# Side-chain replacements in a minibinder against an NYN domain-containing protein

The starting design is a 69-residue minibinder that lays two helices across a largely helical face of its target, an NYN domain-containing protein.

Target sequence: MDRVAVFIDGSNFFFACKESLGRTDIDLGKFAAWVVGPGRQLVRTYYYNCPLPPDSDVEQQKRQQRFYGALARIPYFEVRLGKLSKKQVHCGACGQTAERYVEKGVDMRIGVDMLSLTSKSLIDVPILVSGDGDLVEAIKAVKELGKHVELATLPRGRSWELVQAADVVHELDEPKMKPFFIRT

Starting binder: MRVRLEADDDDDDEYLREVLSRQAPDRRKLRALLALLAGFGSSFDEIDPNHWEFTADDTRYTIRLEPDP

Here is the predicted structure of the unmutated complex.
Amino acid sequence: MDRVAVFIDGSNFFFACKESLGRTDIDLGKFAAWVVGPGRQLVRTYYYNCPLPPDSDVEQQKRQQRFYGALARIPYFEVRLGKLSKKQVHCGACGQTAERYVEKGVDMRIGVDMLSLTSKSLIDVPILVSGDGDLVEAIKAVKELGKHVELATLPRGRSWELVQAADVVHELDEPKMKPFFIRT
Amino acid sequence: MRVRLEADDDDDDEYLREVLSRQAPDRRKLRALLALLAGFGSSFDEIDPNHWEFTADDTRYTIRLEPDP
């Protein structure tokens, strides 16, 4: 029985759901179990995102905290937050300098976790949930070790490079995702 | 042997360091790790056979292959 872990690129998947389905209220626990399917063991679901910038709307920050708290209560579900890095951004047009918060290392963490868990034989098959083509190197690295990699992806924002690289592609659409909508 | 990752600014990623430092020194696994990191980086330099550097997300990372403690 294959041991499977699901790796969800949180911000990418949120955008893909919004653009492909018109909604973002997905029961990620049920979704992960479904994509693994029968005859395989879902070992853990990993959800990757970054906190909102500290200067963002307070009510948005509270909603995000509640969302991550709810995810953390799902059995065998782990939220892994990256860090924000404050950068100076120079405007060549106006000559002004501004501070911006940028995500640091989220894609690298996804790739390293996929490679680490498969290289240690802690899981047999990683399933990547993303359309971000920057993650193609993670798929290639896992395959270099002789392991199978699966992709689950929605149509909007889908990377052709990911689709070509993965061993199995779960092409998601509204009929497949509808059972996982939290608001019916 | 073990793989060690360091970053050049205060935004050191302790999680990535811990995960990478636990890698077994299998040649195939190390090559896969280096290829993955090179794919994320804007530059990737081999300083010597046990020492590599790369830049990703405006951070300079150092990778070393070291003897076990």

Binder helix 1 (Leu16, Val19, Leu20) and helix 2 (Ala32, Leu33, Leu36, Leu37, Phe40) cover a nonpolar patch around target Met108, Val112 and Leu115. At the edge, binder Tyr15 hydrogen-bonds to target Arg80 and Asp113, and binder Asp9 pairs with target Lys104. All structures and binding effects described here are computed, and none has been measured.

## F40H

The F40H mutant is predicted to bind more weakly than the incumbent, here the starting design. Binder Phe40, on helix 2, rests against target Asp107 and Met108. Histidine keeps a ring but is smaller and more polar, which probably suits the methionine less well. The mutant cannot be placed reliably on the target, and Phe40 stays.

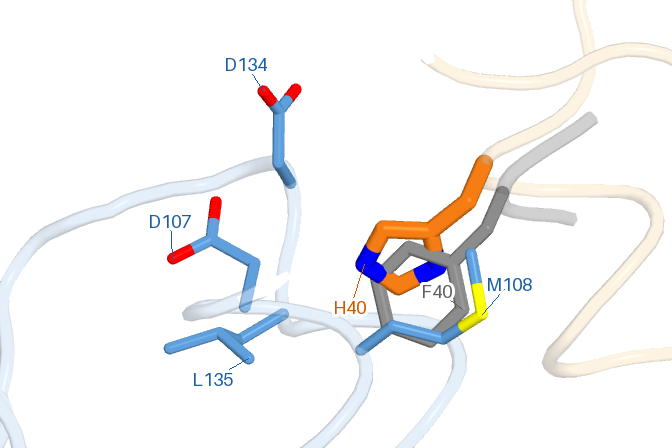
F40H beside target Asp107, Met108, Asp134 and Leu135, with the old side chain gray, the new one orange and target residues blue. Throughout, dashed lines are the polar contacts of just the one model drawn; the text goes by what most predictions agree on, which may be fewer bonds.

## L37F

What L37F produces is tighter predicted binding. On binder helix 2, Leu37 reaches target Met108, whereas Phe37 reaches Val112 as well. The larger ring appears to cover the nonpolar patch more fully, outweighing the lost contact between binder Leu36 and target Leu115. This mutant becomes the incumbent.

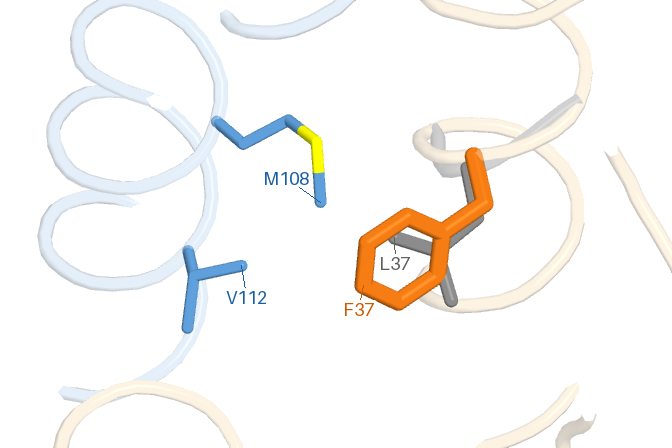
L37F with target Met108 and Val112.

## F40H+P69Q

With F40H+P69Q on the binder, predicted binding falls far below the incumbent's. Binder Phe40 now lies against target Asp107, Met108, Gly111 and Leu135, while the binder's terminal Pro69 has no lasting contact. The mutant has no dependable pose and is dropped. Histidine is the likelier cause, given its effect alone, though Gln69 may contribute.

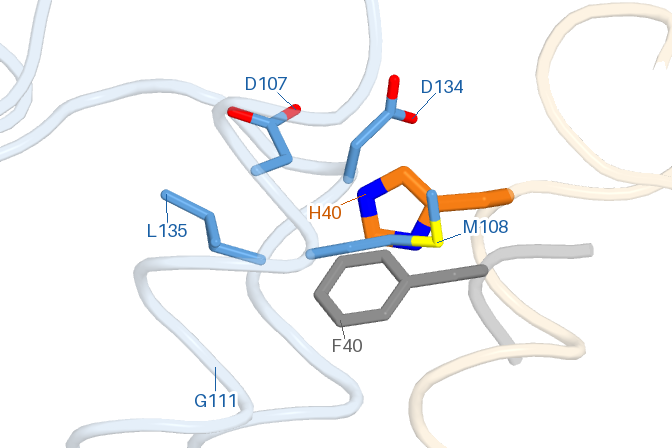
F40H among target Asp107, Met108, Gly111 and Leu135.

## D11M+Y15F+F40M

The binder with D11M+Y15F+F40M is expected to bind far less avidly than the incumbent. In the incumbent, loop residue Asp11 hydrogen-bonds to target Ser85 and, through its backbone, to Lys104. Methionine removes that carboxylate, Y15F removes the hydroxyl available to target Arg80 and Asp113, and F40M trades the ring on target Met108 for a flexible chain. Any of these could matter, but the mutant's placement is too uncertain to tell. None is kept.

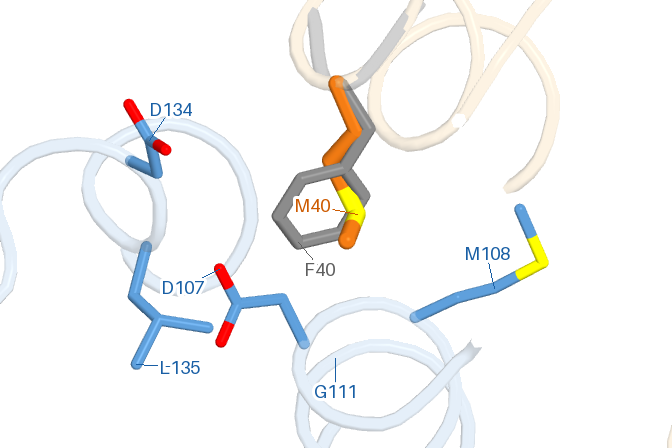
F40M with target Asp107, Met108, Gly111 and Leu135.

## Y15P+F40H

The Y15P+F40H mutant is predicted to show far weaker binding than the incumbent. Proline cannot reproduce binder Tyr15's hydrogen bonds or its broad contact with target Arg109 and Asp113, and it may distort helix 1. This plausibly compounds the cost of histidine at binder position 40. No trustworthy pose emerges, and the incumbent stands.

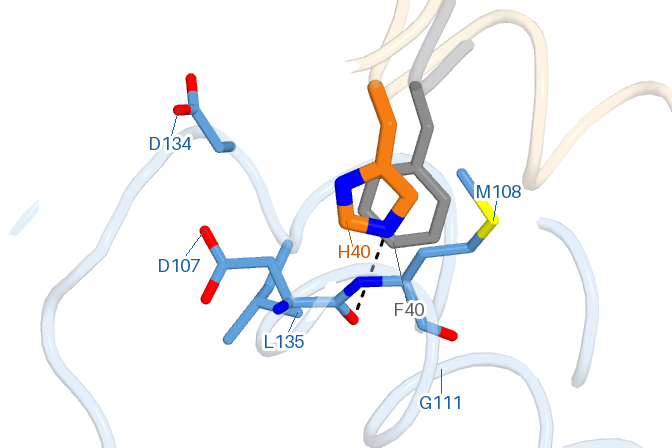
F40H near target Asp107, Met108, Asp134 and Leu135.

## A32Q

What A32Q yields is weaker predicted binding. Binder Ala32, on helix 2, fits against target Leu115 and Leu145, but glutamine retains only Leu145. Binder Tyr15, Leu20 and Arg28 also lose their packing against target Asp113, Val112 and Leu145, respectively. Such scattered losses suggest that the longer, polar side chain shifts both helices, and Ala32 is retained.

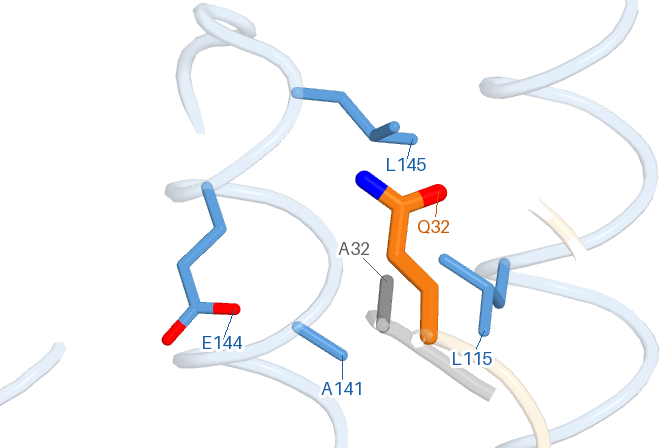
A32Q with target Leu115, Ala141, Glu144 and Leu145.

## D13A+L36I+P69Q

D13A+L36I+P69Q sends computed binding sharply down from the incumbent's. Alanine cannot form the salt bridge from binder loop residue Asp13 to target Arg109. Isoleucine reshapes binder position 36, where leucine meets target Gly111, Val112, Glu137, Ala138 and Ala141, while binder Pro69 has no stable partner. With the mutant's position unresolved, the loss cannot be assigned to one replacement, and all are set aside.

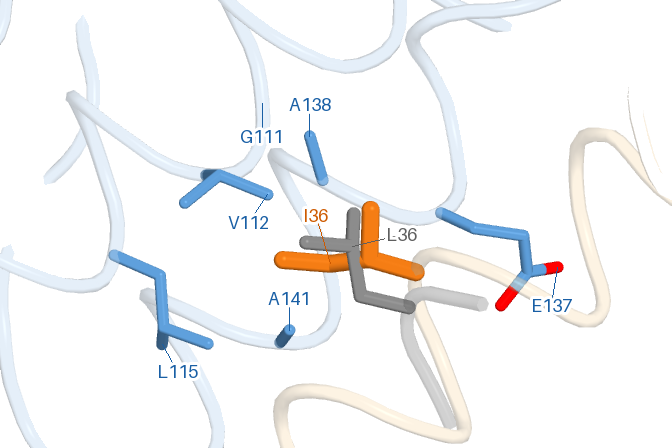
L36I among target Gly111, Val112, Leu115, Glu137, Ala138 and Ala141.

## Y15A+V19A+D57Y

The binder with Y15A+V19A+D57Y should, by prediction, bind less avidly than the incumbent. On binder helix 1, Ala15 still touches target Arg109 but loses the hydrogen bonds to Arg80 and Asp113, and binder Ala19 only grazes target Val112, which valine covers. In a binder loop, Tyr57 gives up aspartate's hydrogen bond to the target Gly105 backbone, instead leaning on that residue and bonding to target Asp107.

Binder Gln23 and Thr59 also lose hydrogen bonds to target Ser116 and Lys104, respectively. The new contacts apparently do not repay these losses, and the incumbent remains.

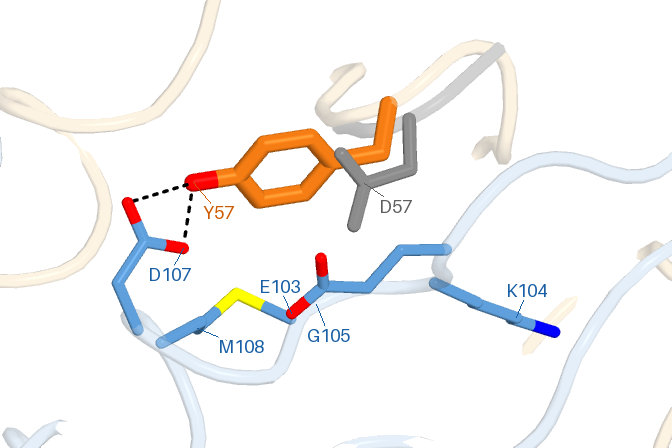
D57Y beside target Lys104, Gly105 and Asp107.

## Q23N+Y61D

The Q23N+Y61D mutant is expected to show much weaker binding than the incumbent. Binder Gln23, on helix 1, hydrogen-bonds to target Ser116, which the shorter asparagine may not reach. Binder Tyr61, on strand 4, lies against target Met108, where aspartate would put a charge beside a nonpolar surface. Both explanations are tentative because the mutant cannot be positioned with confidence. Neither replacement is kept.

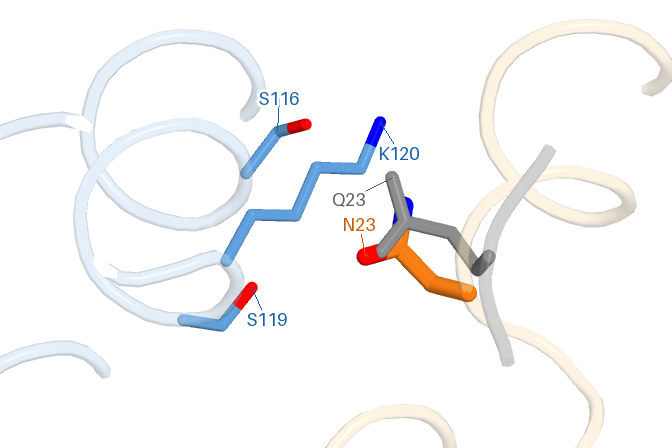
Q23N with target Ser116, Ser119 and Lys120.

## L20M+F40N

What L20M+F40N produces is weaker modelled binding. Binder Met20 only brushes target Val112, against which leucine sits firmly. Binder Asn40 leaves the site around target Met108 and Leu135 and merely skims Gly133, Asp134, Val136 and Glu137. Lost nonpolar contact probably outweighs gains elsewhere, including a salt bridge from binder Asp9 to target Lys87. The incumbent is unchanged.

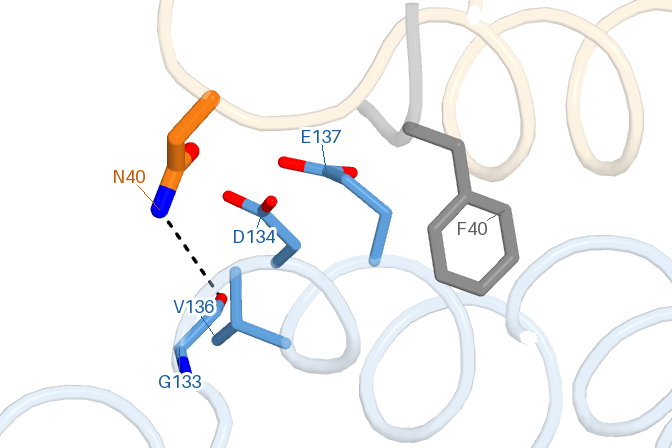
F40N near target Gly133, Asp134, Val136 and Glu137, with the old binder overlaid on the new pose.

## D9N+D12E

With D9N+D12E in the binder's acidic loop, predicted binding is down against the incumbent. Neutral Asn9 loses the salt bridge to target Lys104. Binder Glu12 gives up a backbone hydrogen bond to target Lys83 and makes only glancing contact with Lys104, while binder Tyr15 loses its bond to target Arg80. The loop seems less well anchored to this basic edge, and the pair is discarded.

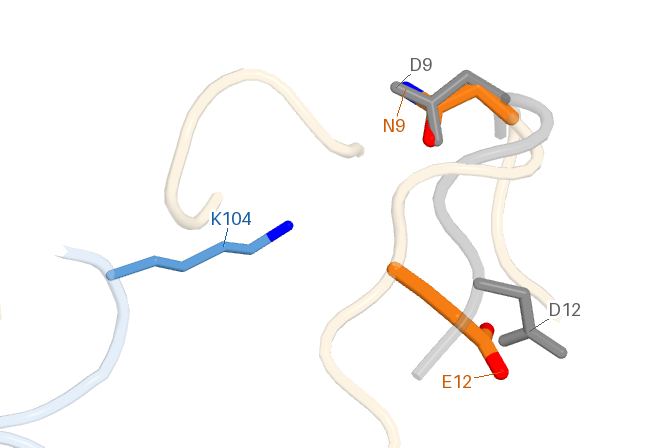
D9N and D12E near target Lys104, with the old binder superposed on the new pose.

## R22Q+Q23F

The binder with R22Q+Q23F is predicted to bind more avidly than the incumbent. On binder helix 1, Arg22 scarcely meets the like-charged target Lys120, whereas Gln22 hydrogen-bonds to it. Binder Phe23 exchanges glutamine's hydrogen bond to target Ser116 for packing across Leu115, Ser116 and Ser119. Reduced repulsion and greater burial may both contribute, and the two replacements are carried forward together.

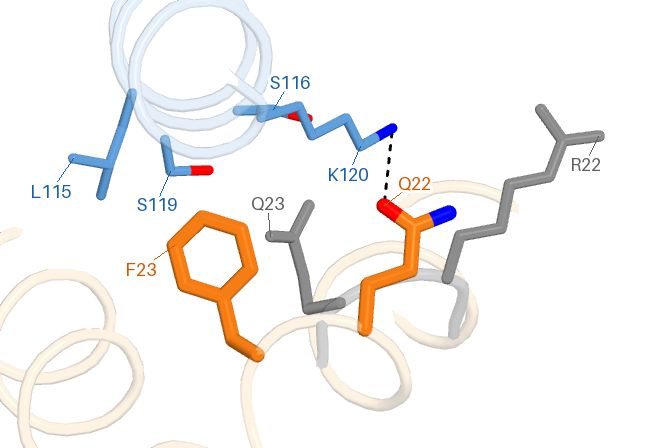
R22Q and Q23F with target Leu115, Ser116, Ser119 and Lys120.

## K29L+L36I

The K29L+L36I mutant is predicted to show weaker binding than the new incumbent. On binder helix 2, Leu29 still touches target Ser119 but cannot make lysine's hydrogen bond to its backbone. Binder Ile36 gains target Leu115 while releasing Val112 and Glu137. Binder Arg28 and Ala32 both lose target Leu145, and binder Leu16 loses target Val112, suggesting a looser seat for the helices. The mutant is not adopted.

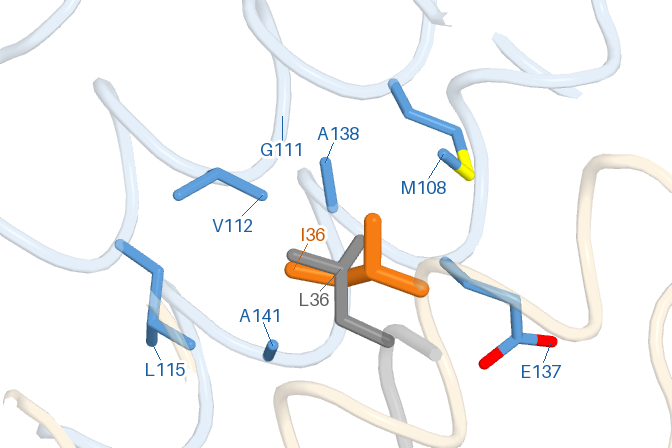
L36I with target Gly111, Val112, Leu115, Glu137, Ala138 and Ala141.

## L36I+D58E+T59V

What L36I+D58E+T59V brings is tighter computed binding. In a binder loop, Asp58 hardly reaches target Lys87. The longer Glu58 forms a salt bridge with target Arg100, lies against Val102 and makes a backbone hydrogen bond to Lys87. Binder Val59, on strand 4, keeps threonine's contact with target Lys104, and binder Ile36 again trades target Val112 and Glu137 for Leu115. Binder Leu33 picks up target Val112 as binder Leu16 releases it.

Glu58 offers the most visible explanation, but no mutant isolates it. All three replacements enter the incumbent.

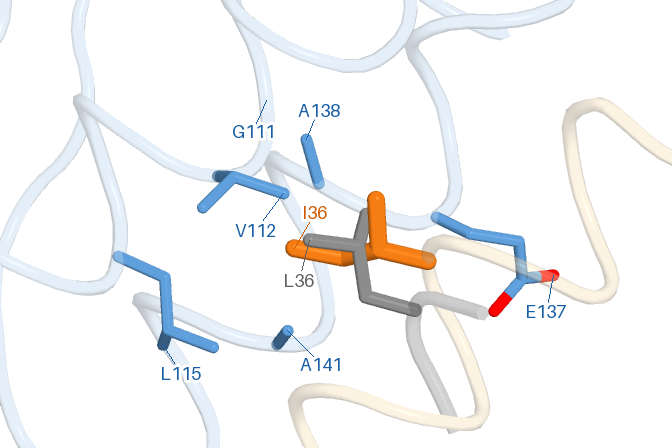
L36I beside target Gly111, Val112, Leu115, Ala138 and Ala141.

## D11E

D11E leaves predicted binding about flat against the incumbent. Binder loop residue Asp11 now forms salt bridges with target Lys83 and Lys104, and Glu11 keeps only the latter. Preserving the negative charge may be enough here, and the incumbent keeps Asp11.

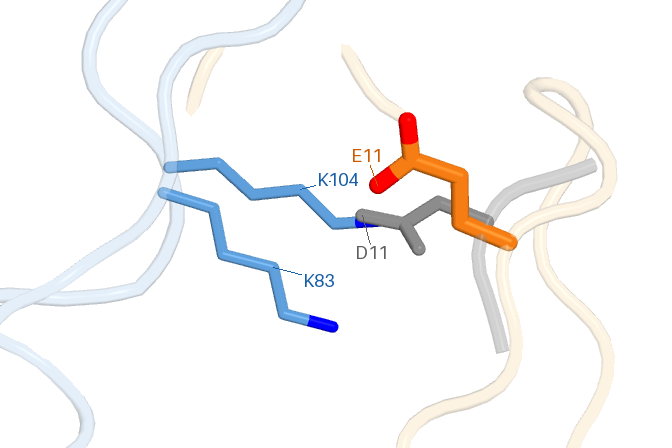
D11E with target Lys83 and Lys104.

## The final design and what the target favors

The best design carries R22Q+Q23F+L36I+L37F+D58E+T59V. It is predicted to bind far better than the start, and its interface is modelled with confidence.

Final binder: MRVRLEADDDDDDEYLREVLSQFAPDRRKLRALLAIFAGFGSSFDEIDPNHWEFTADEVRYTIRLEPDP

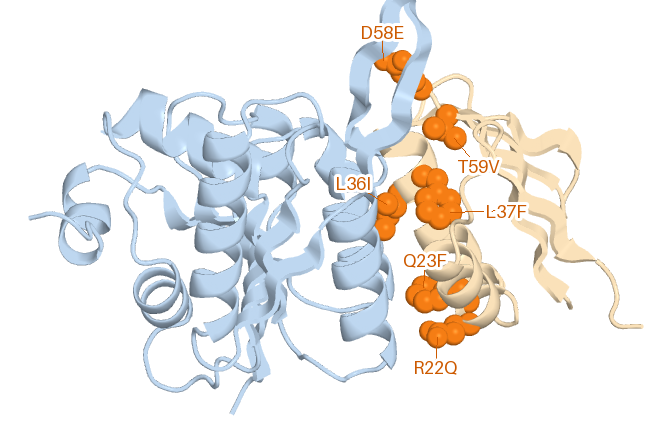
The final complex, with the target pale blue, the binder pale orange and side chains that differ from the start as orange spheres.

The predictions favor broad nonpolar coverage of target Met108, Val112 and Leu115. On the binder, this means phenylalanine at 37 and 40, a small residue at 32 and aliphatic side chains at 19, 33 and 36, with Phe54 and Tyr61 also meeting target Met108. Binder Phe23 is favored together with a neutral hydrogen-bonding residue at 22. Isoleucine at 36 occurs in both better and worse mutants, so its own effect is unresolved.

Around this core, the predictions favor acidic binder residues at 9, 11, 13 and 58, facing the basic edge formed by target Lys83, Arg100 and Lys104, and they support keeping binder Tyr15 for its bond to target Asp113. They argue most directly against histidine at binder position 40 and glutamine at 32. On the less direct evidence of combined replacements, they also disfavor other substitutes for Phe40, trimming helix 1 side chains, neutralizing the acidic loop, leucine at 29 and a charge at 61.